The starting design was an 81-residue minibinder that laid its β-strands against an AraC family ligand binding domain-containing protein from Streptomyces chrestomyceticus.

Starting design: NLVFPPGLYRFKNEEKVEKLKKFLEEVKKKYESKGYKVIIEAFAVNKDEEGVDAFVELYISDYEALEEARKEVEEYLEKNR

Target: MTTADGWVRYWRDGDRPVEAMHAHFFDHVYPPHSHHSYSFAITDAGAQSFHCRGGTHTSGAGMVMAFNPAEVHDGWPAADLGYRYRIMHIGPSVVSDMISDATEGRTGALPLFPDTPY

Computed backbone of the complex, before any changes:
């Protein structure tokens, strides 16, 4: 029986493919999975370890994780208190629009983030 | 390849969450019998005086199958909240 209560706050935009979660998990393990969105997370407390692109990494407090669409990753606790983090999933169309606006229409091409974590 | 993720569903008590877990095991068996890789995890979070949330993760190795399964879960929730 798990004795540690986790908490989750979840928000989703009504119109755009954008969602966010703020959670603290003590012992939750994410299986290998991917999203059709970009994913960006910051670790608030504790640490989460994960596999991505053939490497094993750890995101501790203050570090940022980034995953590209369709990029397989997992996650597990890497500290005694588990991990507390904030994550956003942002659809590629939203990212493309943001880049197009920022470059005044010169490009809206989808980026590929080469590393994680930061 | 497992694809997509959580639902957060409010229930009156943990007994209802346990019933949801039993239903999700049947969903898992159904899609595994079709040849998909399926992982379903569900557990209680955010417990307070008014109830509890079920945090539900549904990972299926095919996106169309995942969307079908998600609709089945949503139909269950409409009838069993």
């Amino acid at each position: 029986m798990t004795t540690a209560d986790g908490w989750v706050r979840y928000w989703r935009d009504g119109d755009r493919p954008v969602e966010a979660m703020h959670a603290h998990f003590f012992d939750h393990v994410y299986p290998p999975h991917s999203h059709h969105s970009y994913s960006f997370a910051i670790t608030d407390a504790g640490a989460q370890s994960f596999h991505c692109r053939g490497g094993t990494h750890t995101s501790g407090a203050g570090m940022v994780m980034a995953f590209n669409p369709a990029e397989v990753h997992d996650g597990w606790p890497a500290a005694d208190l588990g991990y507390r983090y904030r994550i956003m999933h942002i659809g590629p169309s939203v990212v493309s629009d943001m880049i197009s606006d920022a470059t005044e229409g010169r490009t809206g091409a989808l980026p590929l983030f080469p590393d994680t974590p930061y | 390849n497992l694809v997509f993720p959580p639902g957060l569903y409010r229930f009156k008590n943990e007994e209802k969450v346990e019933k949801l877990k039993k239903f999700l095991e049947e969903v898992k068996k159904k899609y595994e019998s079709k040849g998909y890789k399926v992982i379903i995890e569900a557990f209680a979070v955010n417990k307070d005086e008014e109830g509890v949330d079920a945090f539900v993760e549904l990972y299926i190795s095919d996106y169309e199958a995942l969307e079908e399964a998600r609709k089945e879960v949503e139909e269950y929730l409409e009838k069993n909240r």

Every structure and binding outcome described here was computed, not measured. Binder L8, V45 and F55 gathered around target V8, whose backbone hydrogen-bonded to binder N46. Binder F43, E57, I39 and Y59 met the target loop running from H28 to H33. Each variant was made from, and compared with, the reference, meaning the best design so far. Mutations were carried forward only when a variant became the reference.

The first variant combined L2Y, I39A and E41A. Binder I39 had rested on target P31, while L2 grazed target S34 and E41 grazed target H28 and V29. The mutations made predicted binding about the same, and the reference stood. A39 still reached target P31, Y2 found no steady partner, and binder V45 gained contact with target W7. The original side chains probably contributed little in this pose.

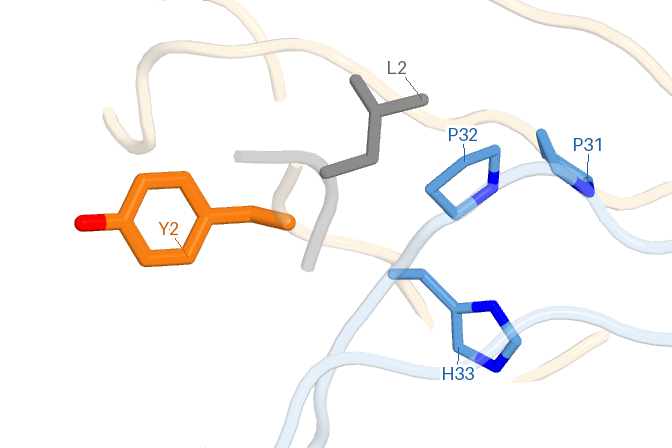
Close-up of L2Y near target P31, P32 and H33, with the old side chain gray, the new one orange and target residues blue. Throughout, dashed lines are the polar contacts of just the one model drawn; the text goes by what most predictions agree on, which may be fewer bonds.

P6A replaced a proline in the binder's first strand that had no steady target contact. With P6A, the modelled complex seemed far more tightly bound, and this variant became the reference. The pose shifted, and the A6 backbone hydrogen-bonded to target Y10. Binder N1 now met target V72, and binder F4 met target Y30 and H33. Unlike proline, alanine has a backbone NH to donate, which may have let the strand engage the target.

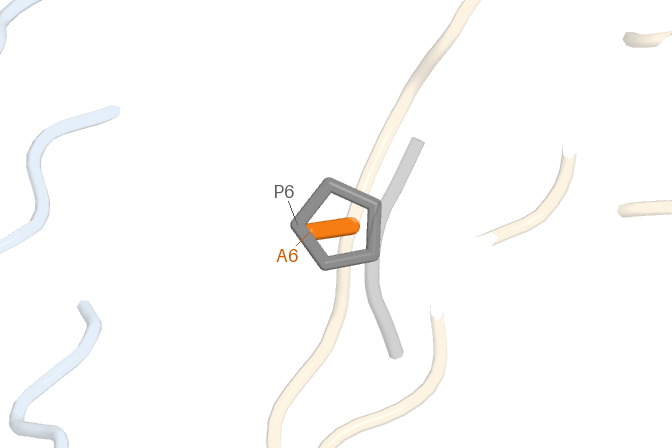
Close-up of P6A, with no target residue near enough to be drawn.

N1Q, F4L and L77V came together. N1 had touched target V72, F4 had lain against target Y30, H33 and H35, and L77, in the second helix, had no steady partner. The prediction was a better binder, which became the reference. Q1 hydrogen-bonded to target S34 and the backbone of target A70, while L4 preserved the phenylalanine's contacts. Glutamine's longer reach may have helped, although no mutation was tested alone.

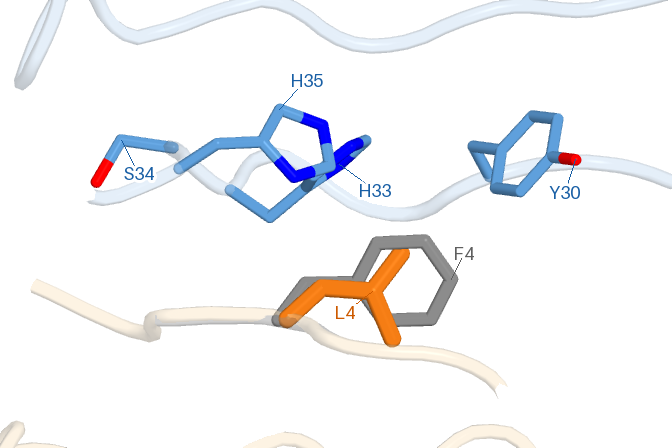
Close-up of F4L with target Y30, H33, S34 and H35.

Q1L, A44N and Y63T changed that glutamine, a strand alanine grazing target T3, and a helix tyrosine resting on target H36. Under these mutations, the predicted interface became far weaker. T63 hydrogen-bonded to target H36, but L1 bonded only through its backbone, to target S34, and binder L4 left target Y30 and H33. A displaced binder N-terminus was a plausible cause, though the blame could not be assigned to one mutation.

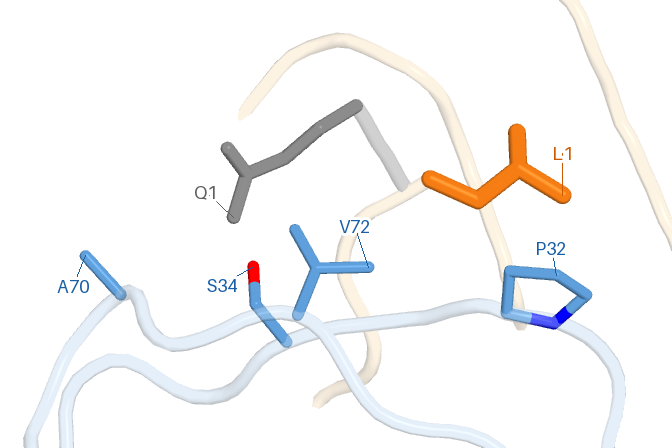
Close-up of Q1L with target P32, S34, A70 and V72.

L2I altered a loop residue whose backbone hydrogen-bonded to that of target S34. The model suggested that L2I hindered recognition of the target. I2 only brushed target S34, binder Q1 lost its hydrogen bonds, and binder L4 left target Y30. Isoleucine branches next to the backbone, unlike leucine or the tyrosine tried in the earlier pose, and may have distorted the loop.

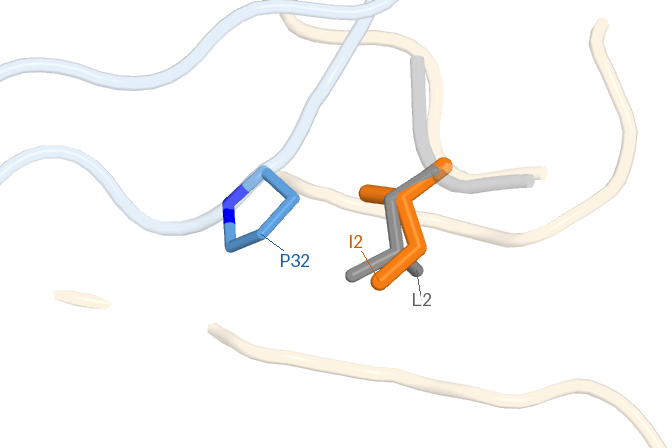
Close-up of L2I with target P32.

Y63L replaced the tyrosine lying against target H36, this time as a single mutation. It made predicted binding weaker. L63 still touched the histidine, but binder Q1 lost its bonds to target S34 and A70. An aromatic ring may have suited the histidine better, although the local contacts did not explain the change at Q1.

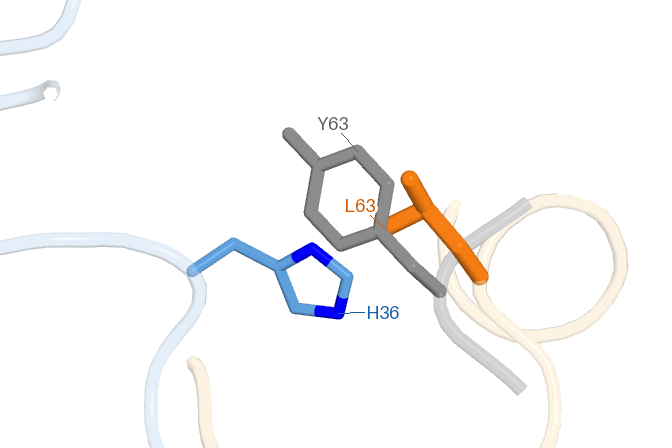
Close-up of Y63L with target H36.

L8M, N46S and E57K were introduced together. L8 had contacted target V8 and Y10, N46 had hydrogen-bonded to the target V8 backbone, and E57 to target H28. With these mutations, the modelled complex seemed far more loosely bound. The binder could not be placed reliably, so no new contacts could be read. Shortening one hydrogen-bonding side chain and reversing the charge of another may both have contributed.

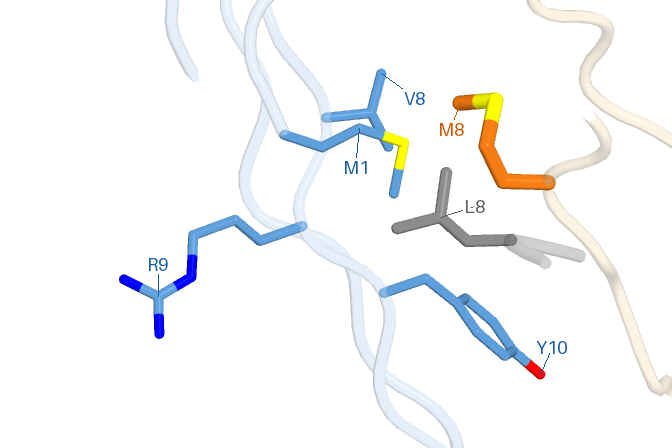
Close-up of L8M with target M1, V8, R9 and Y10.

F55I changed a third-strand residue that spanned target V8, M21 and F25. The computed result was a worse binder. Of those partners, I55 kept only V8, and new contact between binder F43 and target F25 did not compensate. Isoleucine was probably too short to cover this hydrophobic patch.

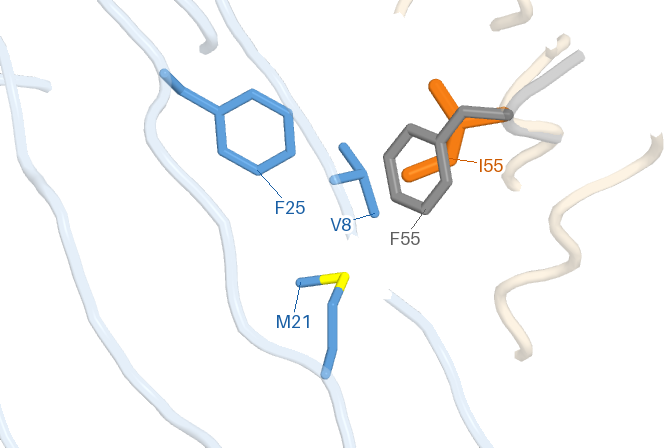
Close-up of F55I with target V8, M21 and F25.

V45Y enlarged a second-strand residue that sat against target V8. Under V45Y, the predicted interface became neither clearly stronger nor weaker, and valine stayed. Y45 spread across target A4, G6, W7, V8 and F25, and binder E14, V17 and E18 picked up the target's N-terminus. The added contacts may have been worth little because many involved a potentially mobile chain end.

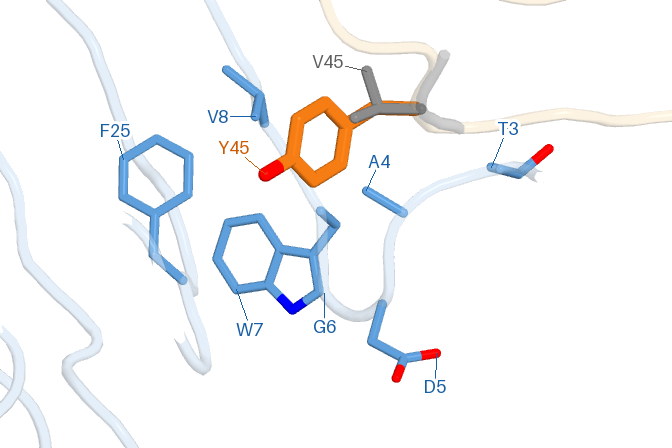
Close-up of V45Y with target T3 through V8 and F25.

Y59H replaced a third-strand tyrosine that leaned on target P31 and H33. The model suggested that it greatly hindered recognition of the target. The pose shifted, H59 only skimmed target H35, and binder Q1 and L2 lost their hydrogen bonds. The larger tyrosine ring probably held the target loop where the binder's N-terminus could engage it.

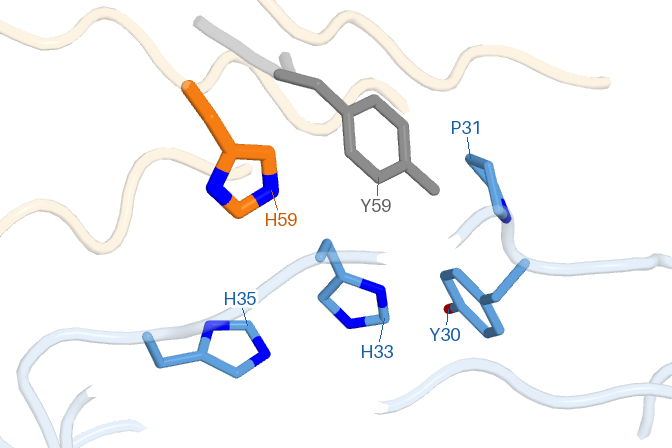
Close-up of Y59H with target Y30, P31, H33 and H35.

E41N, F43Q and E57D all lay near target H28. E41 had grazed it, F43 had rested against it and target M1, and E57 had hydrogen-bonded to it. Together they made predicted binding far weaker. Q43 hydrogen-bonded to the histidine and touched target F25, but the shorter D57 scarcely reached the target, and binder Q1 lost its bonds. Lost aromatic surface, lost reach or both could have been responsible.

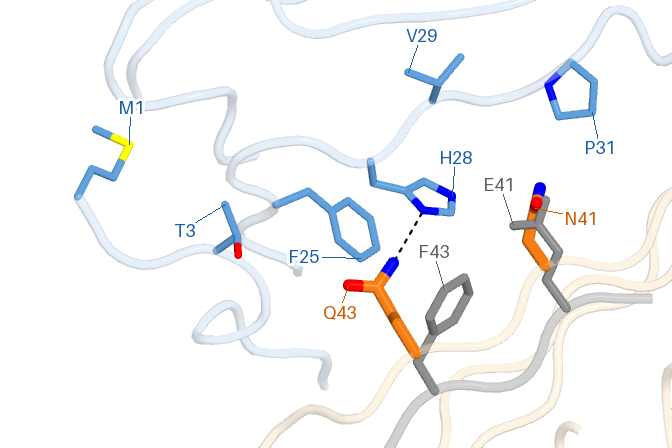
Close-up of F43Q and E41N with target M1, T3, F25, H28, V29 and P31.

L66A trimmed a second-helix residue that had no steady target contact. With L66A, the modelled complex seemed more tightly bound, and the variant became the reference. A66 had no steady partner either, but binder A6 settled against target Y10 and binder E67 formed a salt bridge with target R12. The effect appeared indirect, perhaps because less bulk let the helix adjust its position.

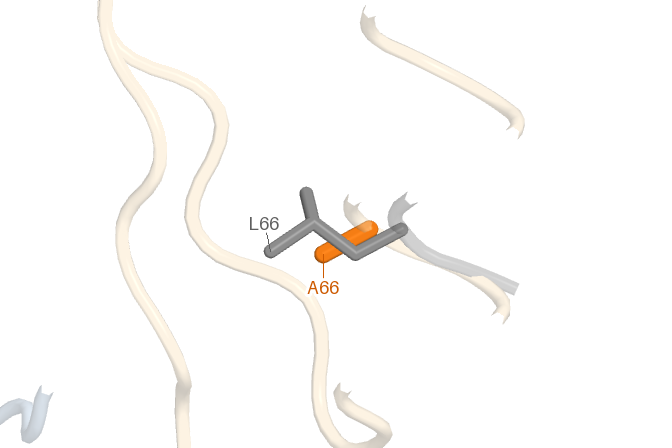
Close-up of L66A, with no target residue near enough to be drawn.

F43G removed the second-strand ring that touched target M1 and H28. The prediction was a far worse binder. G43 merely brushed target T3, and the newly gained contacts with target Y10 and R12 disappeared. Glycine probably left a gap at the interface and may also have loosened the strand.

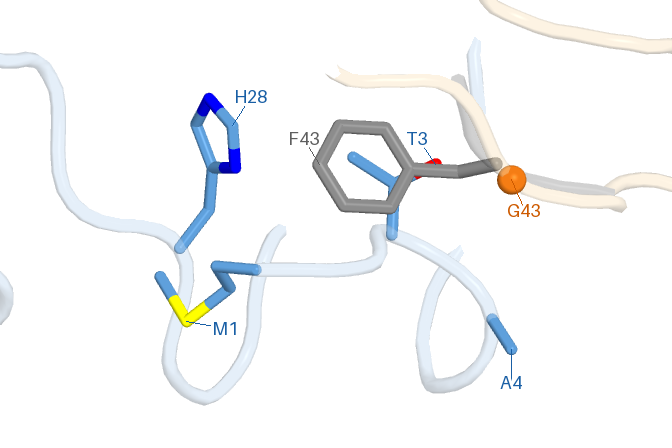
Close-up of F43G with target M1, T3, A4 and H28.

L8F changed the first-strand leucine that now lay across target V8, R9 and Y10. Under L8F, the computed interface became far weaker. F8 retained target V8 and Y10 but lost R9, and the salt bridge from binder E67 to target R12 broke. The rigid, larger ring may have fitted poorly against the target strand.

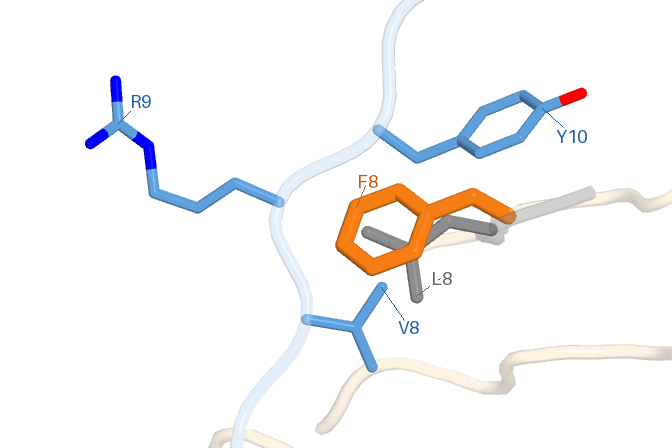
Close-up of L8F with target V8, R9 and Y10.

P5A replaced a loop proline with no steady target partner. The model suggested that it had little effect on recognition, and proline stayed. A5 likewise made no lasting contact, and losses elsewhere, including the bond from binder L4 to target H35, carried no evident cost. Unlike at position 6, removing proline here yielded no new hydrogen bond to the target.

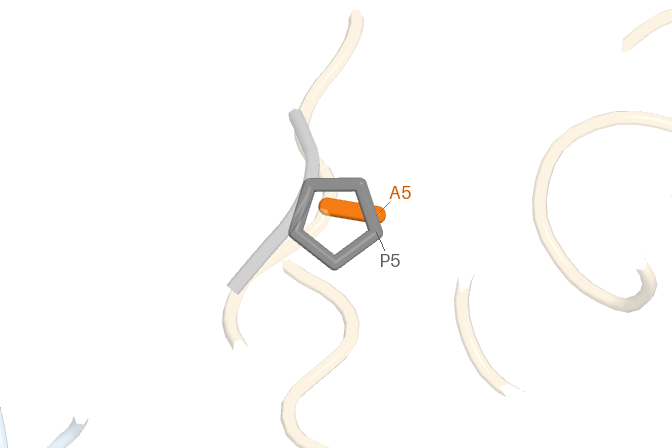
Close-up of P5A, with no target residue near enough to be drawn.

I39M altered a second-strand residue that by now only grazed target P31. It made predicted binding essentially no different and was not kept. M39 lay more fully against that proline and binder R70 hydrogen-bonded to target Y10, while binder L2 lost target H33. Together with the earlier variant containing I39A, this suggested a tolerant position.

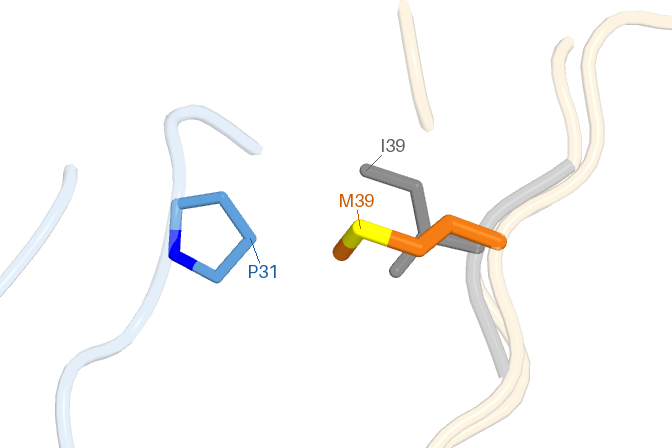
Close-up of I39M with target P31.

N46E changed the loop asparagine that touched target W7 and hydrogen-bonded to the target V8 backbone. With N46E, the modelled complex seemed far more loosely bound. E46 only skimmed target A4, G6 and W7, and binder A6 and L8 lost contacts along the same target strand. Glutamate is longer, is charged and lacks the amide's donor group, so it probably could not reproduce the bond.

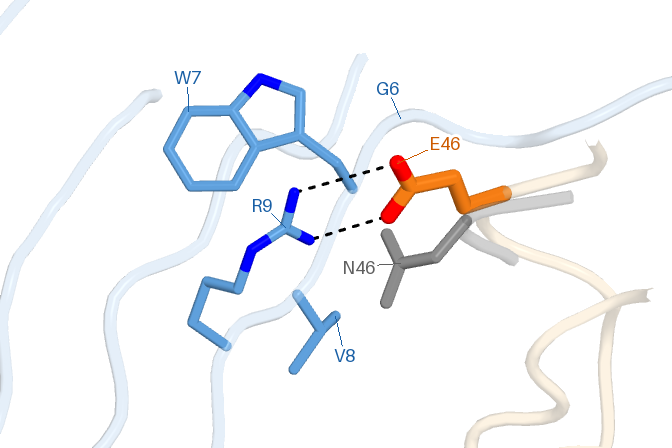
Close-up of N46E with target G6, W7, V8 and R9.

R70K replaced a second-helix arginine that formed a salt bridge with target E19 and lay against target R12 despite their like charges. The computed result was a worse binder. K70 kept the salt bridge and stayed near the target arginine without resting on it, and binder E67 lost its own bridge. Flat guanidinium groups can stack, so lysine may have retained the repulsion without the compensating contact.

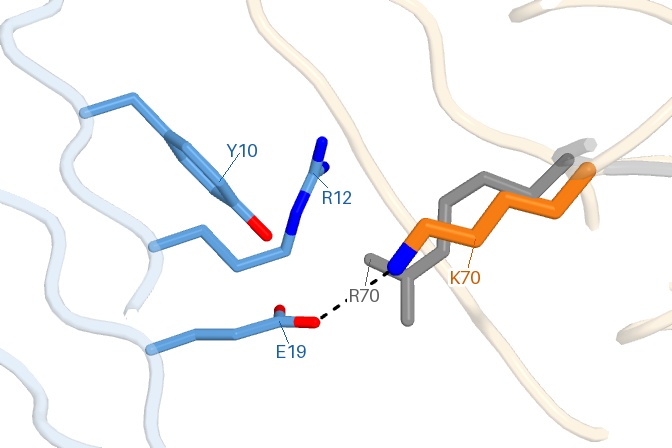
Close-up of R70K with target Y10, R12 and E19.

The best design overall carried N1Q, F4L, P6A, L66A and L77V. It was predicted to bind far better than the starting design, and its interface was modelled with confidence.

Final design: QLVLPAGLYRFKNEEKVEKLKKFLEEVKKKYESKGYKVIIEAFAVNKDEEGVDAFVELYISDYEAAEEARKEVEEYVEKNR

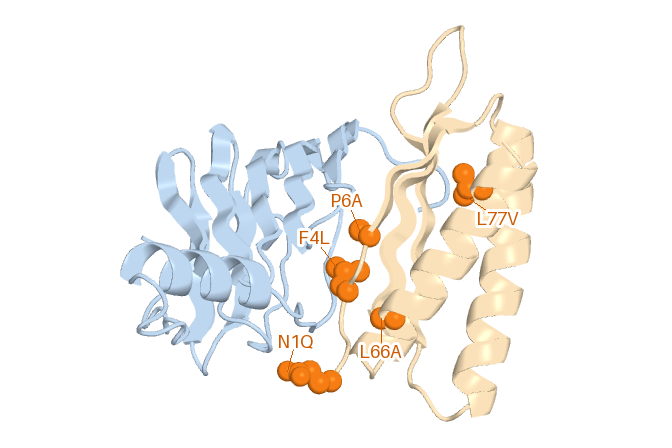
The whole final complex, with the target pale blue, the binder pale orange and side chains that differ from the start as orange spheres.

Along the target strand from W7 to Y10, the predictions favored a binder with alanine rather than proline at position 6, leucine rather than phenylalanine at 8, and asparagine at 46 to bond to the target backbone. They favored aromatic rings at binder position 55 over target V8, M21 and F25, at 43 beside target H28, at 59 against target P31 and H33, and at 63 against target H36. Binder E57 also bonded to target H28, but was never changed alone.

The favored binder N-terminus used the backbones of L2 and L4 to hold target S34, with Q1 reaching target A70. On the second helix, binder E67 and E74 paired with target R12, arginine at 70 bridged to target E19, and a small residue at 66 appeared to help indirectly. The predictions disfavored isoleucine at binder position 2, glutamate at 46, lysine at 70, and shrinking or removing the rings at 43, 55, 59 and 63. Extra contact at 39 or 45 brought no predicted gain.